The target is the putative catalytic core domain of a bacterial MazG-type NTP pyrophosphohydrolase. Its site is a surface of helices and loops that mixes charged and hydrophobic side chains, and the binder is an antibody Fv. All structures and binding effects described here are computed predictions, not experimental results.

Target sequence: MQGNINQLIQLIAKHFTFDEKTYPELKGASEEERLAFAVKHSALHFAKTAGKIAAVSEDADHGGAIDTVDLKINTTKALISILRLAELLNMSEKDLIKAIEEKYNDRISPTE

Starting design: VH: EVQLVESGGGLVQPGRSLRLSCAASGFTLSLYTMHWVRQAPGKGLEWVSGISNFEGNTDYADSVKGRFTISRDNAKNSLYLQMNSLRAEDTALYYCAKRGLSRMFPGVPNQYWGQGTLVTVSS VL: DIQMTQSPSSLSASVGDRVTITCRASQSILKYLNWFQHKPGKAPKLLIYGADNLESGVPSRFSGSGSGTDFTLTISSLQPEDFATYYCQQDDGSPEWTFGQGTKLEIK

The two are predicted to dock like this:
Amino acid sequence: MQGNINQLIQLIAKHFTFDEKTYPELKGASEEERLAFAVKHSALHFAKTAGKIAAVSEDADHGGAIDTVDLKINTTKALISILRLAELLNMSEKDLIKAIEEKYNDRISPTE
Amino acid sequence: EVQLVESGGGLVQPGRSLRLSCAASGFTLSLYTMHWVRQAPGKGLEWVSGISNFEGNTDYADSVKGRFTISRDNAKNSLYLQMNSLRAEDTALYYCAKRGLSRMFPGVPNQYWGQGTLVTVSS
Amino acid sequence: DIQMTQSPSSLSASVGDRVTITCRASQSILKYLNWFQHKPGKAPKLLIYGADNLESGVPSRFSGSGSGTDFTLTISSLQPEDFATYYCQQDDGSPEWTFGQGTKLEIK
């Protein structure tokens, strides 16, 4: 178990839990209900963050400078959301590498 | 309530086959990484095999590779261990174990274990 | 391949004693380490997950510490029901688990 992505996943899993104090709607929920809530929550936060990143690009199109500080903040939040999903889906760094390699192989093969 | 009930153990001669079953209730088995773990008399716990909830990836201890096959049947909500070419050293109490979905769920048990089923391999 | 080595292999102790058991991984496993209690005729019982988190329903006299390669299970005041064999386990969510060889805790 080595690798920087696994370290990030573990850091995120420790600090970004779905506990009942933070999320009272989880009181009494089954493990599978908790998974459904957590996936939805992480997906919605990712979508929100993607919108903020897109807004930076739109502002730059109107002649403004790219706000790299805001972009760095939202890039970090997007990564947190994605790695929360990876943890929730039990995807290790090894699984992520395999999935990325499979996606690359699909791209270099004829699609039909 | 989560429950795991192993069955299929018994006395069997070396070289023969046996199929262990683990009936799961209280959860949808296919959503979880599942394991078989054994303990031979007077020995420690030995991991035997696992099947991942990600793409159904499987792995085996070196001592059983090529002889044992882990599988599951979603319709029966059951986990299986097919044990071929059994040896005396395979004699053990075999446990079925469920890994929790995430350590991000405080208060939810992170593992559940069955009671085990005894396999005795002897002449 | 990760190897898990426990120390000691066995120990004798009295009720009320403070007991410490160690586990060493052959390479860094971060905090992907669990501690189990196992009594004859019973299923293994998870005590500590993620190196230092107490599992629900486990008495507070049990604690874990460590990160990387060196981990410790501590029982602060041994009780009669704590005589058992204790195992460390590497568990990162992959289909592979690794157990230490066990530490047998016996009554003195």

Binder residues carry the prefix H: or L: for the heavy or light chain, and target residues carry none. Numbering runs sequentially along each chain. Each trial is made from, and compared with, the working design, the best found so far.

The first trial, H:Val108→Asp in CDR-H3, ranks far worse. The valine rests against Glu31 and Arg34. The mutant has no reliable predicted structure, but lost nonpolar contact and repulsion from Glu31 are plausible causes.

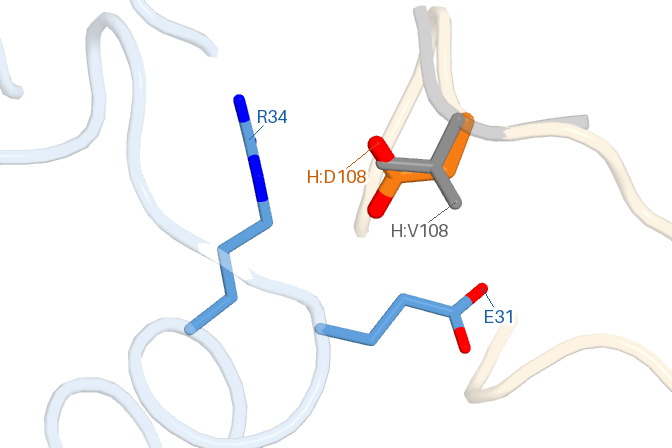
H:Val108→Asp beside Glu31 and Arg34, with the old side chain gray, the new one orange and target residues blue. In every panel, a dashed line is a polar contact in that particular model; only those that persist from model to model count as bonds in the text.

With H:Gly100→His, in the same loop, the modelled interaction is essentially unchanged. Both residues only graze Glu31, and new contacts elsewhere, with Glu87 and Asn6, bring no clear benefit. Glycine stays.

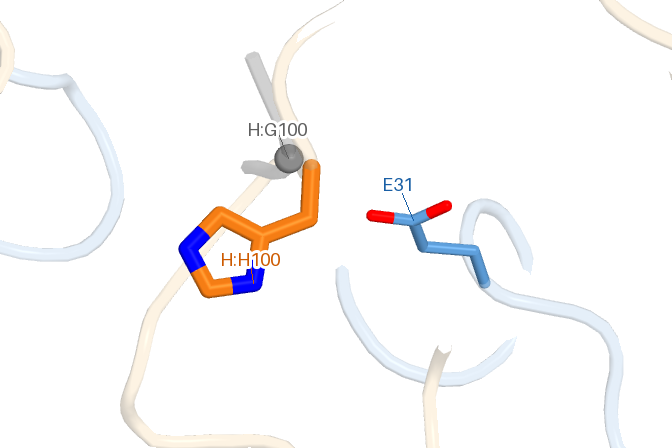
H:Gly100→His beside Glu31.

Trial 3 combines H:Leu31→Gly, H:Thr33→Ser and L:Gln27→Ala, and ranks worse. Originally, H:Leu31 lies against Glu32, H:Thr33 hydrogen-bonds to Asn90, and L:Gln27 hardly reaches Met1 and Gln2. Trimming these side chains may cost contact, although the mutant cannot be placed with confidence.

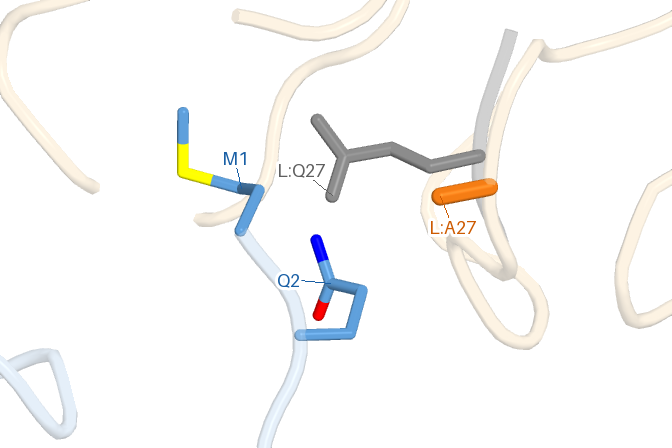
L:Gln27→Ala with Met1 and Gln2.

Together, H:Phe105→Trp, L:Leu30→Ser and L:Asp92→Glu are predicted to destabilize the complex. H:Phe105 nestles among Phe18, Arg34, Leu35, Ala38 and Leu88, L:Leu30 meets Gln7 and Gln10, and L:Asp92 has no steady partner. The new arrangement is uncertain, but tryptophan may crowd the pocket, and serine offers less packing surface.

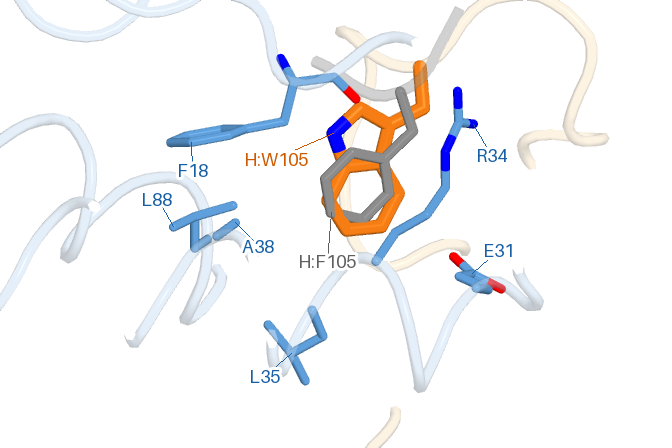
H:Phe105→Trp among Phe18, Arg34, Leu35, Ala38 and Leu88.

In trial 5, H:Leu31→Ile, H:Val108→Ser, L:Leu30→Phe and L:Gly93→Ile make the modelled interaction much weaker. The original residues contact Glu31, Glu32, Arg34, Gln7 and Gln10, while the glycine backbone hydrogen-bonds to Asn90. No dependable structure emerges. A polar residue at H:108 is again suspect, though its effect is not isolated.

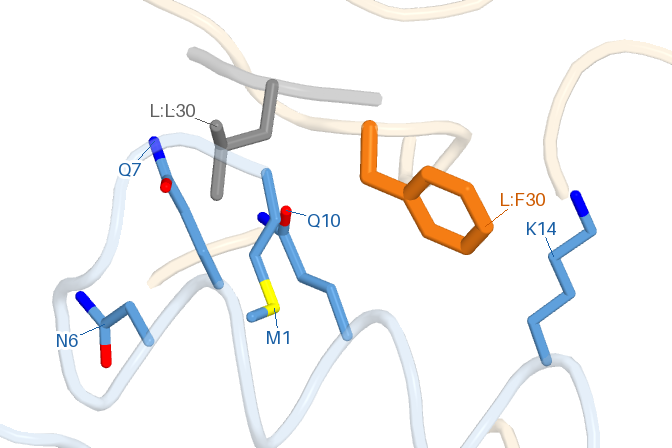
L:Leu30→Phe near Asn6, Gln7 and Gln10.

The variant carrying H:Phe27→Tyr, H:Phe105→Asn and L:Leu30→Phe ranks worse. H:Phe27 only brushes Glu32, whereas H:Phe105 occupies a largely hydrophobic pocket that a small polar amide would probably fill poorly. Without a trustworthy pose, the other mutations cannot be excluded as causes.

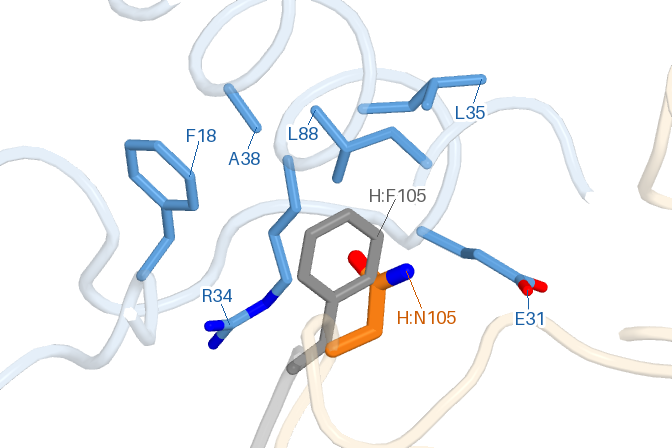
H:Phe105→Asn among Phe18, Arg34, Leu35, Ala38 and Leu88.

Trial 7 introduces H:Leu31→Ile, H:Asn57→Asp and H:Leu101→Pro, and the modelled interaction gets weaker. H:Asn57 had hydrogen-bonded to Lys98, and H:Leu101 had touched Glu31 and Leu35, with a backbone hydrogen bond to Glu31. Proline lacks an amide hydrogen and could disturb that bond or the loop's shape, but the mutant's contacts are unresolved.

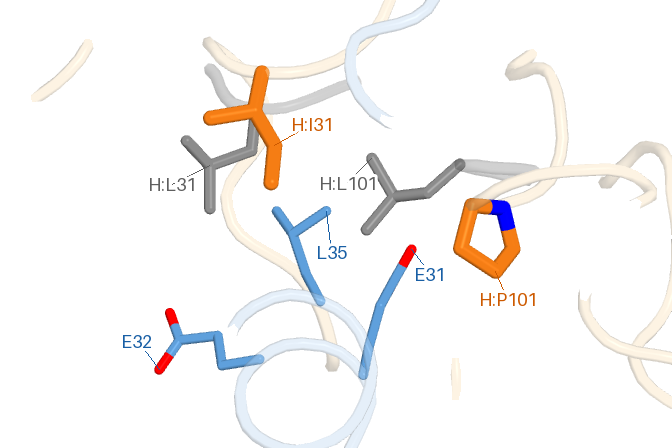
H:Leu101→Pro and H:Leu31→Ile with Glu31, Glu32 and Leu35.

H:Val108→Leu, L:Ser28→Tyr and L:Gly93→Leu leave the ranking about level. H:Leu108 preserves the valine's contacts, and L:Tyr28 remains peripheral. L:Leu93 trades the backbone bond to Asn90 for packing against Ile9 and Ser92. Asn90 also loses its bonds to H:Thr33, H:Asn53 and H:Arg99 while engaging the H:Leu101 backbone. Gains and losses may cancel, and the starting sequence remains the working design.

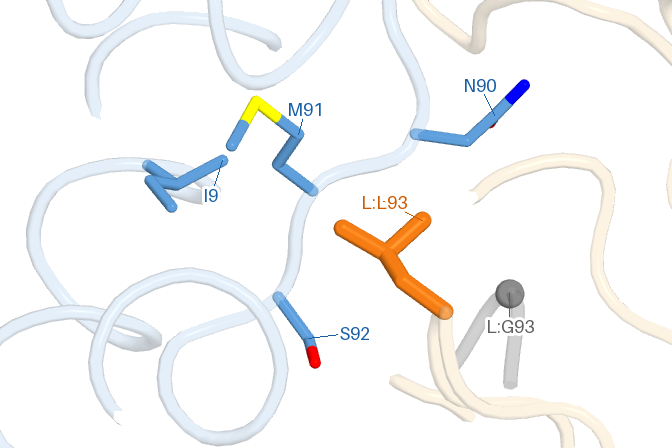
L:Gly93→Leu with Ile9, Asn90, Met91 and Ser92.

Trial 9, L:Lys31→Glu in CDR-L1, is predicted to stabilize the complex. The lysine had placed a positive charge close to Lys14. Glutamate keeps the backbone hydrogen bond to Gln10, lies against Gln10 and Lys14, and forms a salt bridge with the latter. Turning repulsion into attraction likely explains the gain, and the mutation joins the working design.

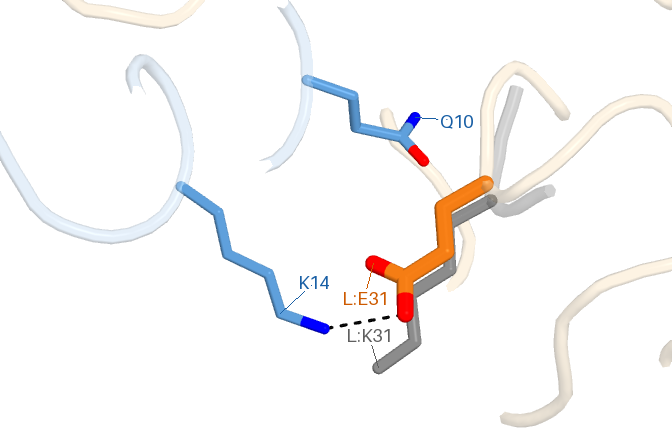
L:Lys31→Glu beside Gln10 and Lys14.

Adding H:Tyr32→Phe, H:Asn110→Arg, L:Tyr32→Leu and L:Gly93→Thr makes the modelled interaction stronger. H:Phe32 keeps contact with Glu31 but loses Glu32, and L:Leu32 stays against Gln10 without the tyrosine's bond to the Asn6 backbone. Neither H:Arg110 nor L:Thr93 has a steady partner. Elsewhere, the heavy chain gains contacts with Leu89, Asn90 and Lys98, but gives up packing against Leu35 and a bond to Glu31. These exchanges do not clearly explain the improvement. All four mutations are carried forward.

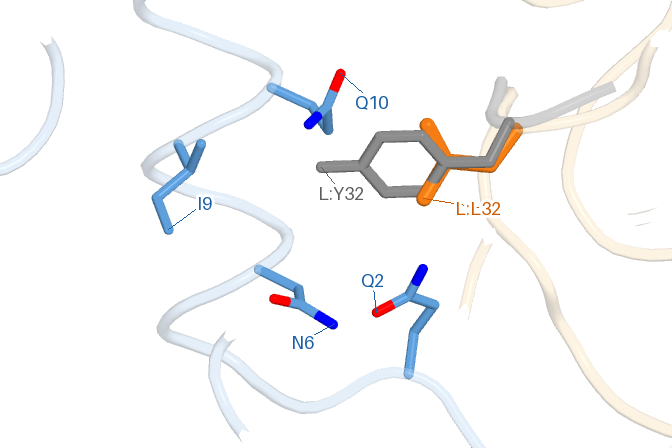
L:Tyr32→Leu with Gln2, Asn6, Ile9 and Gln10.

Trial 11, comprising H:Leu31→Ile, H:Glu55→Ile and H:Val108→Asp, ranks worse. H:Ile31 still meets Glu32, and H:Ile55 removes a negative charge near Glu102 without making steady contact. H:Asp108 forms a salt bridge with Arg34 but sits close to Glu31, whose repulsion may outweigh it. H:Phe54 also loses contact with Asp95 and Ala99.

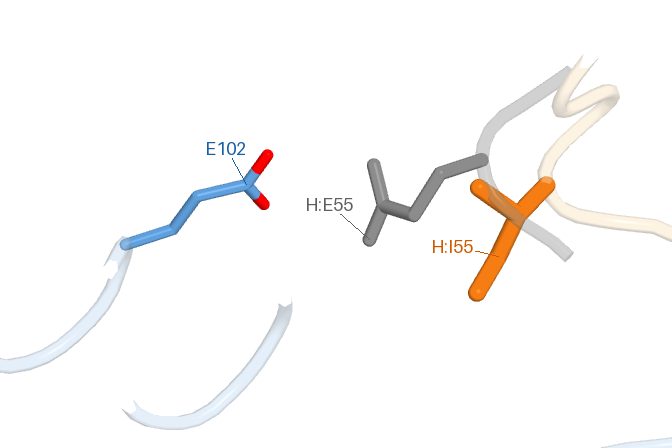
H:Glu55→Ile near Glu102.

H:Thr33→Asn and H:Val108→Asp, with the reversions L:Glu31→Lys and L:Leu32→Tyr, are predicted to destabilize the complex greatly. The replaced residues engage Asn90, Arg34, Lys14 and Gln10, respectively. The new pose is unreliable, but like charges probably return beside both Glu31 and Lys14.

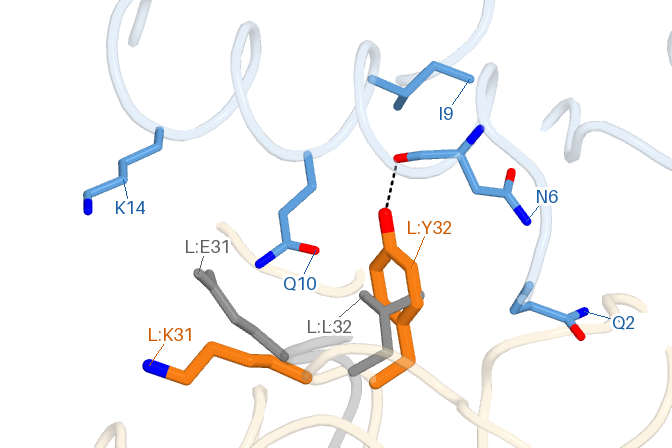
L:Leu32→Tyr and L:Glu31→Lys near Asn6, Gln10 and Lys14.

With H:Phe27→His, H:Arg103→Gln, L:Leu30→Phe and L:Asp92→Phe, the design ranks worse. H:His27 hydrogen-bonds to Glu31, H:Gln103 exchanges packing against Lys14 for a bond to Gln10, L:Phe30 reaches Gln10, and L:Phe92 engages Gly3 and Asn6. However, H:Thr28 loses its backbone bond to Glu32, H:Arg99 its bond to Asn90, and H:Ser102 its packing against Glu87. The new contacts apparently fail to compensate.

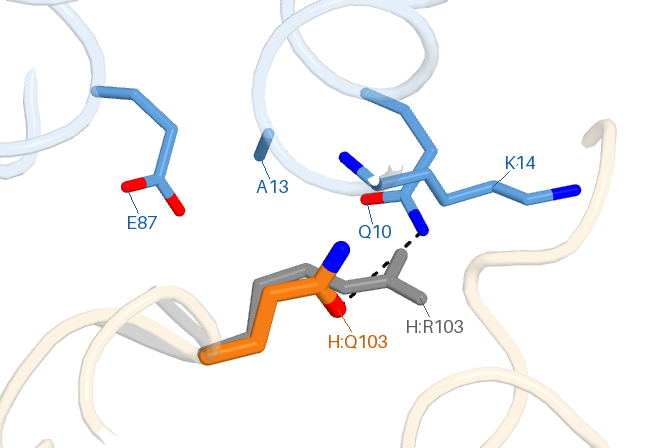
H:Arg103→Gln with Gln10, Ala13, Lys14 and Glu87.

Trial 14 combines H:Leu31→Ile, H:Glu55→Ile and L:Pro95→Asn, and ranks better. H:Ile31 remains against Glu32, and H:Ile55 now leans on Glu102, plausibly relieving repulsion. Neither residue at L:95 steadily touches the target, yet the nearby L:Thr93 backbone gains a bond to Asn90. H:Phe32 regains Glu32, while H:Asn57 loses Lys98. Trial 11 shares both isoleucines, so the contrast points to keeping H:Val108, adding L:Asn95, or both. All three mutations enter the working design.

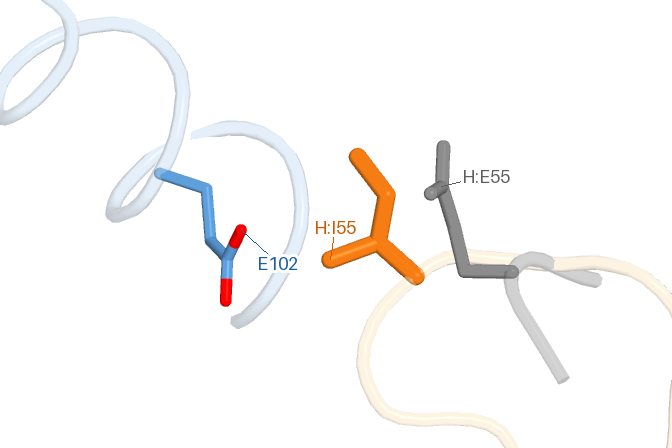
H:Glu55→Ile beside Glu102.

Under H:Ile55→Asp, H:Arg103→Leu, L:Glu31→Lys and L:Leu32→Tyr, the modelled interaction gets far weaker. H:Asp55 leaves Glu102 for a salt bridge with Lys98, and L:Tyr32 adds contact with Gln2. H:Leu103 keeps Ala13 but loses Lys14, and L:Lys31 replaces the salt bridge to Lys14 with a like charge. Disruption around Lys14 is therefore a likely contributor.

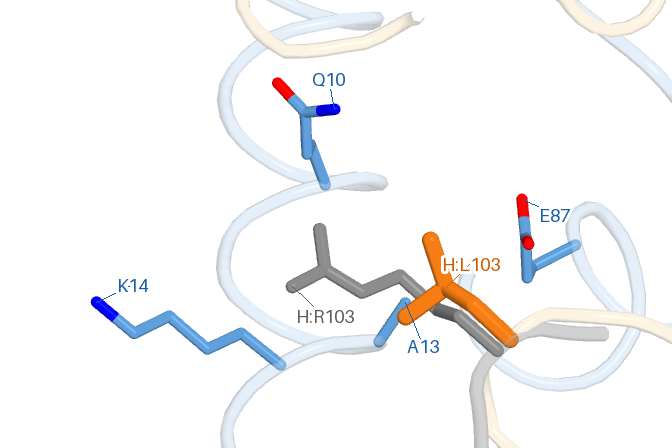
H:Arg103→Leu with Gln10, Ala13, Lys14 and Glu87.

Trial 16 makes H:Arg103→Lys, H:Pro106→Thr, L:Leu32→Asn and L:Ser94→Pro, and ranks far worse. H:Lys103 loses the arginine's packing against Ala13 and Lys14, H:Thr106 retains Thr17 but not Asp19, and L:Asn32 only skims Gln10. Although L:Pro94 gains contact with Ser92, packing is also lost at Glu32, Asp95 and Glu102, suggesting a general loosening.

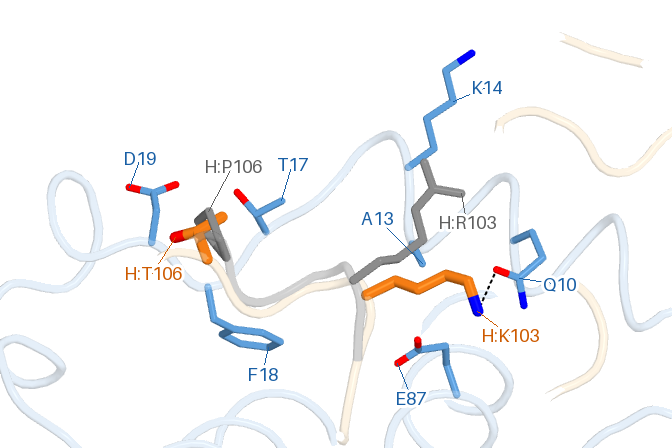
H:Arg103→Lys and H:Pro106→Thr near Ala13, Lys14, Thr17 and Asp19.

The best design overall is that of trial 14, which ranks far better than the start and has a confidently predicted interface. It carries H:Leu31→Ile, H:Tyr32→Phe, H:Glu55→Ile, H:Asn110→Arg, L:Lys31→Glu, L:Tyr32→Leu, L:Gly93→Thr and L:Pro95→Asn.

Final design: VH: EVQLVESGGGLVQPGRSLRLSCAASGFTLSIFTMHWVRQAPGKGLEWVSGISNFIGNTDYADSVKGRFTISRDNAKNSLYLQMNSLRAEDTALYYCAKRGLSRMFPGVPRQYWGQGTLVTVSS VL: DIQMTQSPSSLSASVGDRVTITCRASQSILELLNWFQHKPGKAPKLLIYGADNLESGVPSRFSGSGSGTDFTLTISSLQPEDFATYYCQQDDTSNEWTFGQGTKLEIK

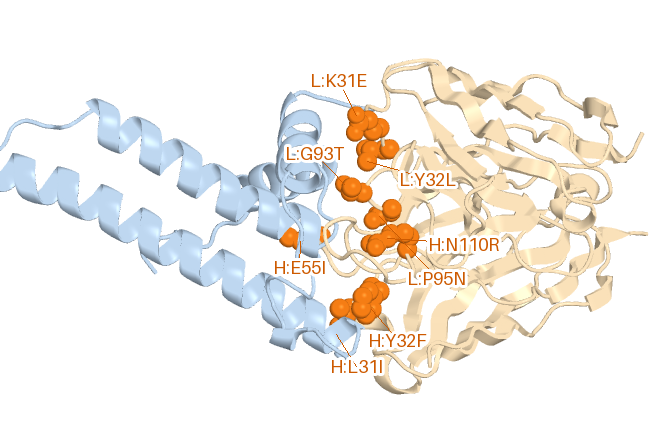
The final complex, with the target pale blue, the binder pale orange and side chains that differ from the start as orange spheres.

Against this target, the predictions favor a hydrophobic CDR-H3 core. H:Met104, never varied, lies among Ala13, Phe16, Phe18, Arg84, Glu87 and Leu88 and pairs its backbone with Phe18. Beside it, the preferred designs retain phenylalanine at H:105, proline at H:106, leucine at H:101 and arginine at H:103, although these were changed only alongside other mutations. H:108 appears to need an aliphatic side chain such as valine or leucine.

Around this core, the predictions favor compatible charges, most clearly glutamate at L:31 facing Lys14. Nonpolar residues at H:31, H:32, H:55 and L:32 are supported as parts of combinations. Polar anchors complete the modelled interface, with H:Thr28 bonded to Glu32, H:Lys98 to Glu31, and H:Thr33, H:Arg99 and the L:Thr93 backbone to Asn90. The predictions disfavor lysine opposite Lys14, aspartate at H:108 beside Glu31, and combinations that loosen the packing of CDR-H3, even when they add contacts elsewhere.